A 65-residue minibinder against a bacterial DUF559 domain-containing protein

The site on this target, a DUF559 domain-containing protein, poses a mixed chemical problem. A loop running from R26 to G32 brings positive charge, exposed backbone and two glycines. Beside it, one helix offers K20, Y23 and F24, and another offers E98, L101, E102, L105, T106 and R109. A binder must therefore satisfy polar backbone, bury greasy and aromatic patches, and place charge with care. The structures and binding effects described here are all computed predictions; none was measured.

Target sequence: METIKRARTLRHNATDAENKLWYFIRNRQLGGYKFRRQHPVGPYTTDFCCEEMCMIVEIDGSQHGARVKKDATRTRYLENHGYRVIRFGADTAVRETEVVLETILTELRK

The starting minibinder has three helices. In its model, helix 1 meets the loop through R11, V12, R15 and Y16. F48, in the loop before helix 3, lies against G31. Helix 3 supplies L50, V53, R54, A57, V60 and F61, which face the target's two helices.

Starting binder sequence: SLEEKKENALRVIRRYRALAERSGSEEDLAYLDAKEEQVENGGEEALFTLEDVREYARIVFRLLQ

1. Against the parent, F48Y + R54N likely loses on binding, by a wide margin. In the parent, F48 sat against target G31 and its backbone hydrogen-bonded to R109, while R54 on helix 3 formed a salt bridge with E102. The variant's placement was too uncertain to read new contacts. Asparagine has no charge to offer E102, which may have contributed, but the pair cannot be separated.

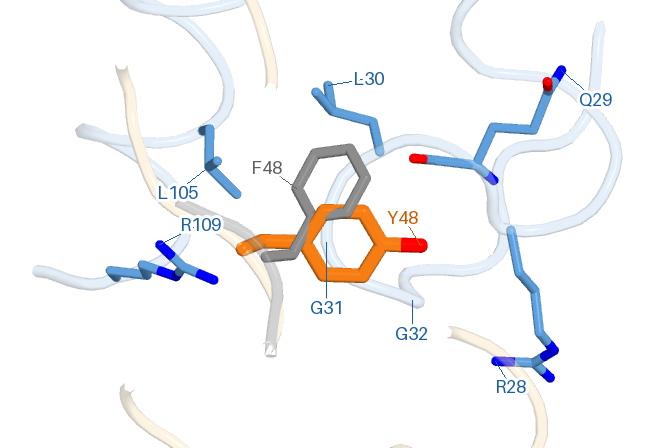
F48Y from the first variant, laid onto the earlier pose, near target G31, G32 and R109, with the old side chain gray, the new one orange and target residues blue. Throughout, dashed lines are the polar contacts of just the one model drawn; only those that persist from model to model count as bonds in the text.

2. Our calculations indicated that F48D strongly disfavored complex formation with the target. The mutation replaced the ring beside G31 with a short, negatively charged side chain. No reliable interface emerged for the variant, so the fate of the backbone hydrogen bond to R109 is unknown. A plausible reason is the loss of the large nonpolar surface that phenylalanine had laid against the glycine.

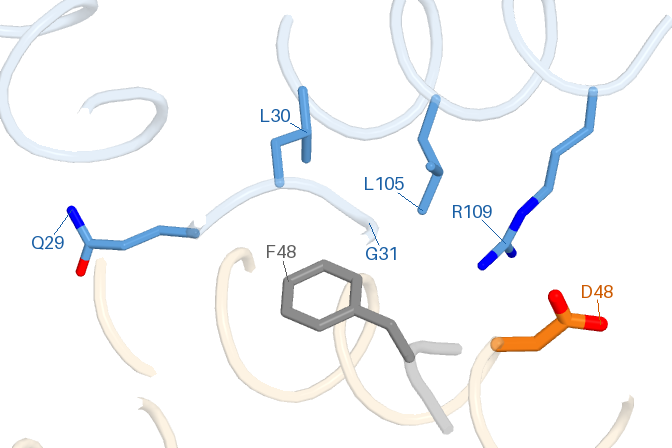
F48D, laid onto the earlier pose, near target G31, L105 and R109.

3. Modeling suggested that, upon F48V + L50G, the binder lost a large amount of affinity for the target. Position 48 kept a nonpolar side chain but lost its ring; position 50, at the start of helix 3, lost the leucine that had covered E102 and L105. The new contacts could not be assigned with confidence. Both mutations removed bulk, which may explain the loss, though not how it was shared.

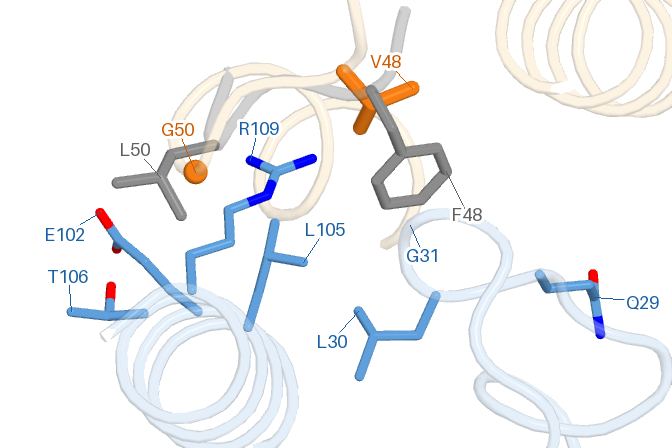
F48V + L50G near target G31, E102, L105 and R109.

4. Against the parent, F48H likely loses on binding, again heavily. Histidine is aromatic, but smaller and more polar than the phenylalanine that rested on G31. The variant's pose was not dependable enough to show whether any of that contact survived. The polarity of the new ring may suit this spot poorly; on this evidence, aromaticity alone was not sufficient.

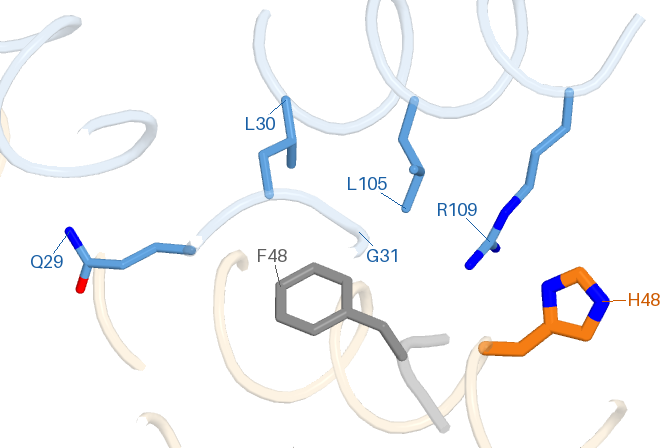
F48H, laid onto the earlier pose, near target G31, L105 and R109.

5. Our calculations indicated that L50F + A57G strongly disfavored complex formation with the target. L50 had covered E102 and L105, and A57, further along helix 3, had touched F24. The first mutation added a bulky ring and the second removed a methyl group. With no trustworthy pose, the contacts cannot apportion blame. Glycine also tends to loosen helices, a possible contributor.

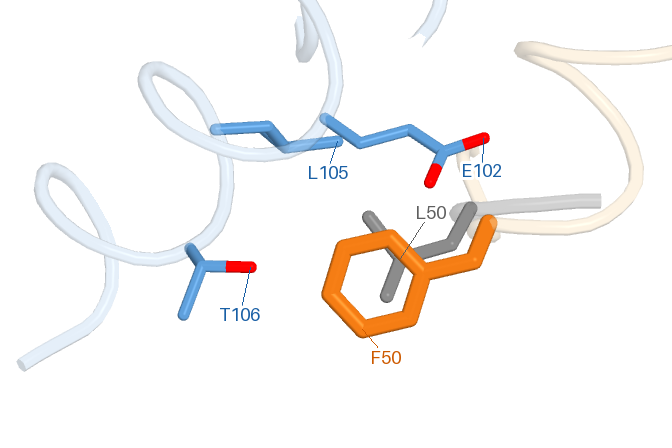
L50F, laid onto the earlier pose, near target E102, L105 and T106.

6. Modeling suggested that, upon Y16Q + R54I, the binder lost a large amount of affinity for the target. Y16 on helix 1 had hydrogen-bonded to Q29, and R54 had paired with E102. Glutamine can still hydrogen-bond, whereas isoleucine cannot form a salt bridge. The missing charge opposite E102 is therefore a reasonable suspect, but the variant's interface was poorly defined and both mutations remain implicated.

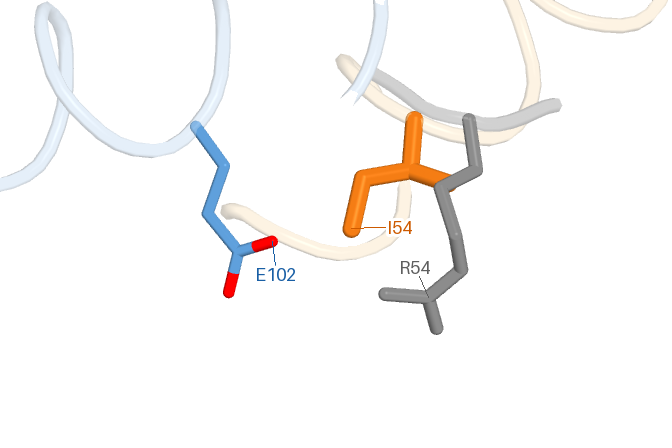
R54I near target E102.

7. Against the parent, F48Y + L50K likely wins on binding, by a clear margin, and it became the new parent. Y48 lay against both G31 and G32 and kept the backbone hydrogen bond to R109. K50 gave up the contact with L105, stayed against E102 and gained a hydrogen bond to T106. N8 on helix 1 also came to rest on R28. Lysine's positive charge probably suits the neighborhood of E102, though the gain belongs to the pair as tested.

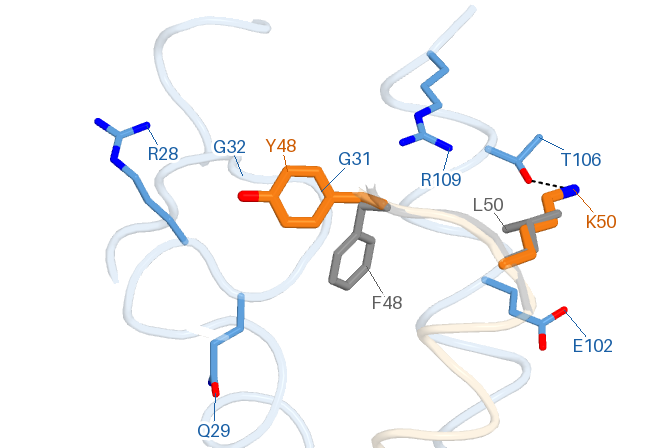
F48Y + L50K near target G31, G32, E102, T106 and R109.

8. Our calculations indicated that E55M favored complex formation with the target, by a clear margin, and this variant was carried forward as the parent. Position 55 is on helix 3, but neither the glutamate nor the methionine held a steady contact with the target. The mutation exchanged a negative charge for a flexible nonpolar side chain. The contacts do not explain the predicted gain.

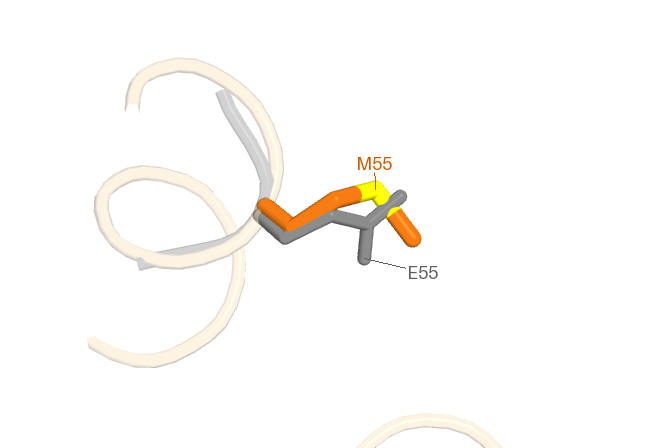
E55M on helix 3, with no target residue close enough to be drawn.

9. Modeling suggested that, upon L19M + F61D, the binder lost a large amount of affinity for the target. On helix 1, M19 made a fuller contact with Y23 than L19 had. On helix 3, F61 had covered K20 and F24; D61 instead formed a salt bridge with K20 and no longer met F24. The new charge pair perhaps did not repay the lost aromatic surface, but the double mutation leaves that unproven.

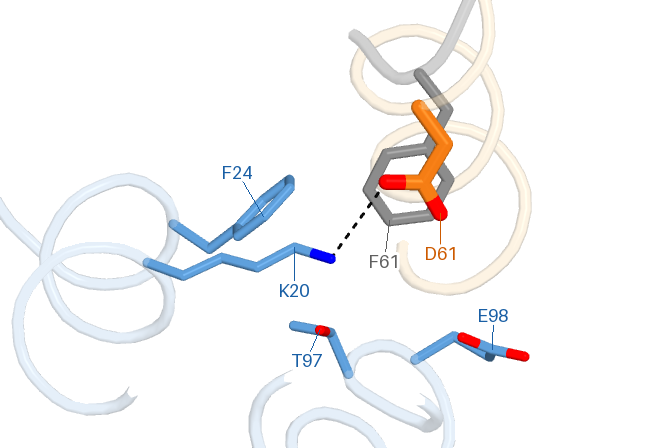
F61D near target K20, F24, T97 and E98.

10. Against the parent, L19F likely loses on binding, and by a wide margin. Both the leucine and the larger phenylalanine made only slight contact with Y23. Elsewhere on helix 1, Y16 gained a hydrogen bond to Q29, yet the overall prediction still fell. Nothing in these contacts accounts for so large a drop.

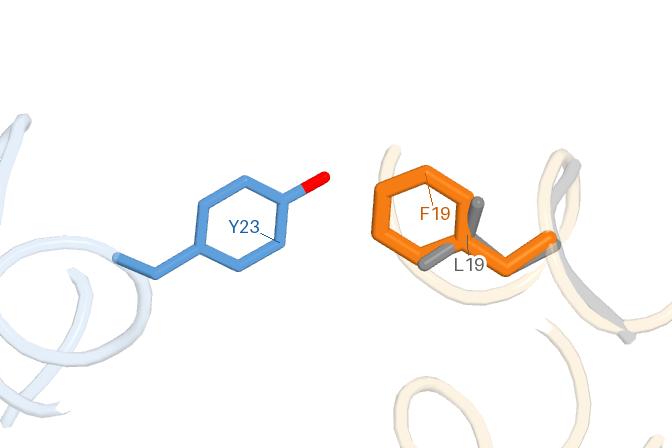
L19F near target Y23.

11. Our calculations indicated that Y16R + R54M strongly disfavored complex formation with the target. In this parent, Y16 touched F24 and Q29 only lightly, while R54 kept its salt bridge with E102. The mutations put a positive charge on helix 1 and took one away from helix 3. The resulting interface could not be modeled reliably. Losing the partner for E102 may have hurt, but Y16R could be equally responsible.

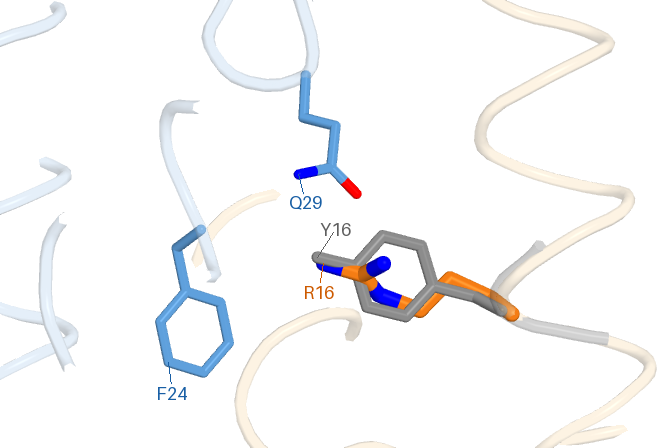
Y16R, laid onto the earlier pose, near target F24 and Q29.

12. Modeling suggested that, upon R11M + Y56F, the binder lost a large amount of affinity for the target. The side chain of R11, on helix 1, had hydrogen-bonded to the backbone of N27; Y56, on helix 3, had only grazed F24. Methionine cannot replace that hydrogen bond, whereas phenylalanine keeps the ring and drops a hydroxyl. R11M is the easier change to fault, but the uncertain pose does not settle it.

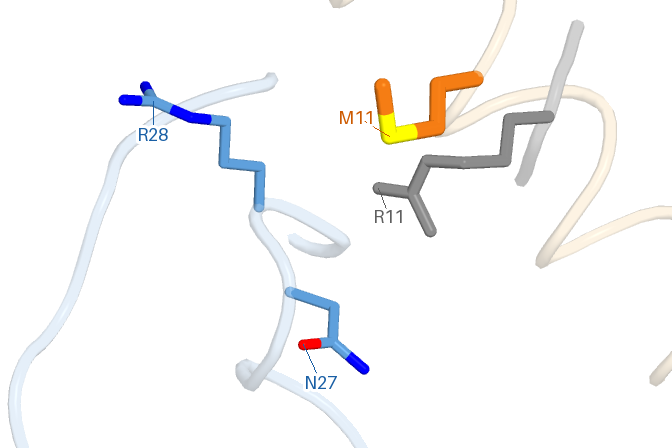
R11M near target N27 and R28.

13. Against the parent, E36M + K50E likely loses on binding, heavily. E36 on helix 2 had no steady contact with the target, and neither did M36. E50 kept the hydrogen bond to T106 but placed a negative charge beside E102, also negative. That repulsion is a likely contributor, despite a new hydrogen bond between Y16 and Q29. Because E36M came along, K50E cannot take the whole blame.

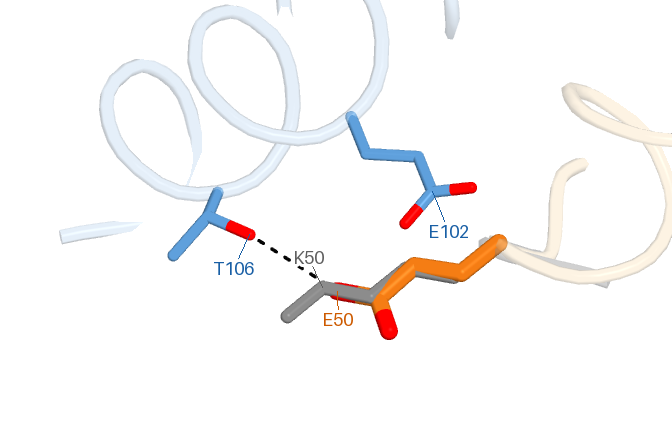
K50E near target E102 and T106.

14. Our calculations indicated that Y16K strongly disfavored complex formation with the target. This single mutation replaced the tyrosine that lightly touched F24 and Q29 with a long, positively charged chain. No dependable contacts could be read for K16. The lost ring, or a charge added near the arginine-bearing loop, may be why; the prediction does not choose between them.

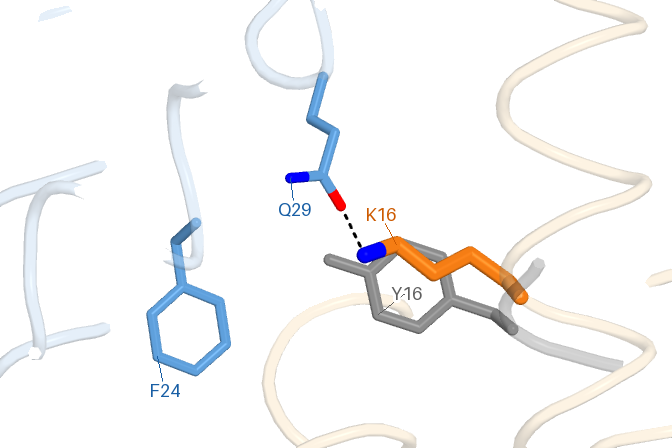
Y16K near target F24 and Q29.

15. Modeling suggested that, upon Y56Q, the binder lost a large amount of affinity for the target. Glutamine touched F24 as slightly as the tyrosine had. The visible changes were at Y48, which left G32 and moved onto L30 and L105. Losing an aromatic side chain on helix 3 may have disturbed the fit indirectly, but the contacts do not show a clear cause.

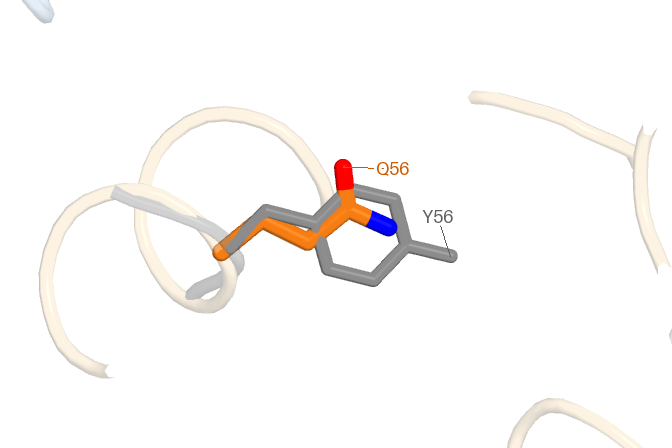
Y56Q on helix 3, with no target residue close enough to be drawn.

16. Against the parent, N8E likely loses on binding, by a wide margin. The side chain of N8, near the start of helix 1, had hydrogen-bonded to the backbone of R28. E8 still lay against R28 but no longer made that bond. Opposite charge near an arginine might have been expected to help; the lost hydrogen bond is the likelier reason that it did not.

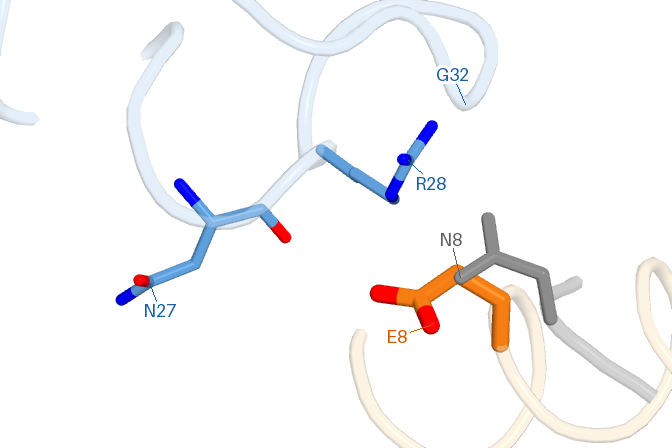
N8E near target N27, R28 and G32.

17. Our calculations indicated that K50R + V53A strongly disfavored complex formation with the target. K50 had hydrogen-bonded to T106, and V53, one turn along helix 3, had covered L101 and E102. Arginine preserved the positive charge, while alanine reduced the nonpolar surface. The smaller side chain at 53 may have cost contact, but the pose was unreliable and the two effects cannot be divided.

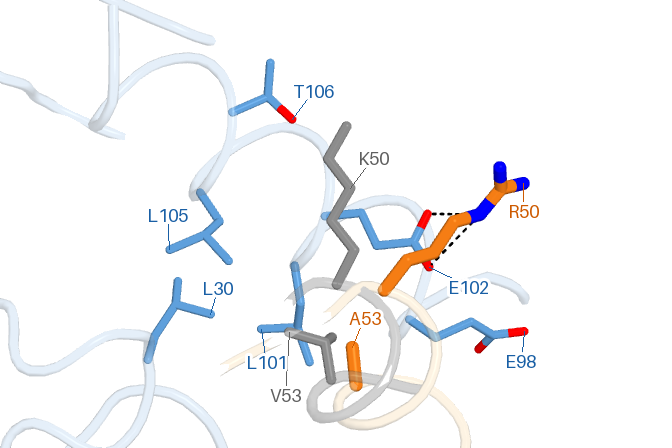
K50R + V53A near target L101, E102, L105 and T106.

The best design overall was therefore the parent set by E55M, which differs from the start by F48Y, L50K and E55M. It is predicted to bind far better than the starting design, through a confidently modeled interface.

Final binder sequence: SLEEKKENALRVIRRYRALAERSGSEEDLAYLDAKEEQVENGGEEALYTKEDVRMYARIVFRLLQ

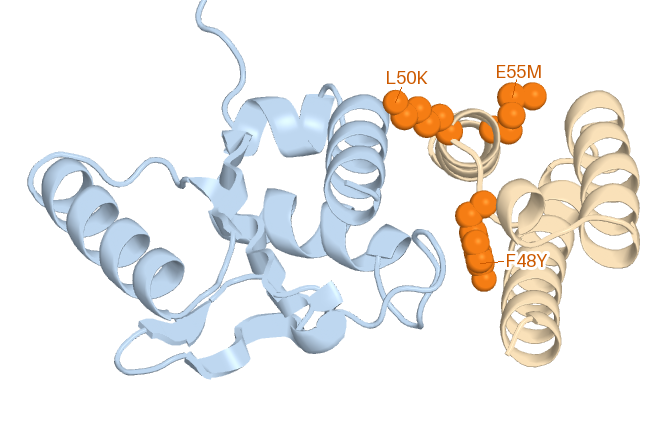
The whole final complex, with the target pale blue, the binder pale orange and the side chains changed from the start shown as orange spheres.

What this target wants, as far as the predictions go, is a binder that treats its loop and its helices differently. Against the loop, they favor side chains on helix 1 that hydrogen-bond to exposed backbone: N8 to R28 and R11 to N27. Swapping N8 for glutamate was costly by itself; the case for R11 rests on a double mutation. Y16 is best left alone, since lysine failed there singly, and glutamine and arginine failed in pairs.

At position 48, the predictions favor a large aromatic side chain beside G31 and G32. Tyrosine succeeded together with L50K but failed together with R54N, so its own contribution is unsettled. Aspartate and histidine are to be avoided, and valine looks doubtful.

Along helix 3, lysine at 50 is favored near E102 and T106. Glutamate there is suspect, and arginine is unproven. R54 should probably stay to pair with E102: asparagine, isoleucine and methionine all appeared in losing variants, though never alone. V53 and A57 supply modest nonpolar contact, and F61 covers K20 and F24; their replacements lost only in combinations. L19 and Y56 tolerated no tested change, despite touching the target so lightly. E55M is worth keeping, but its benefit has no contact-based explanation and should not be turned into a general rule.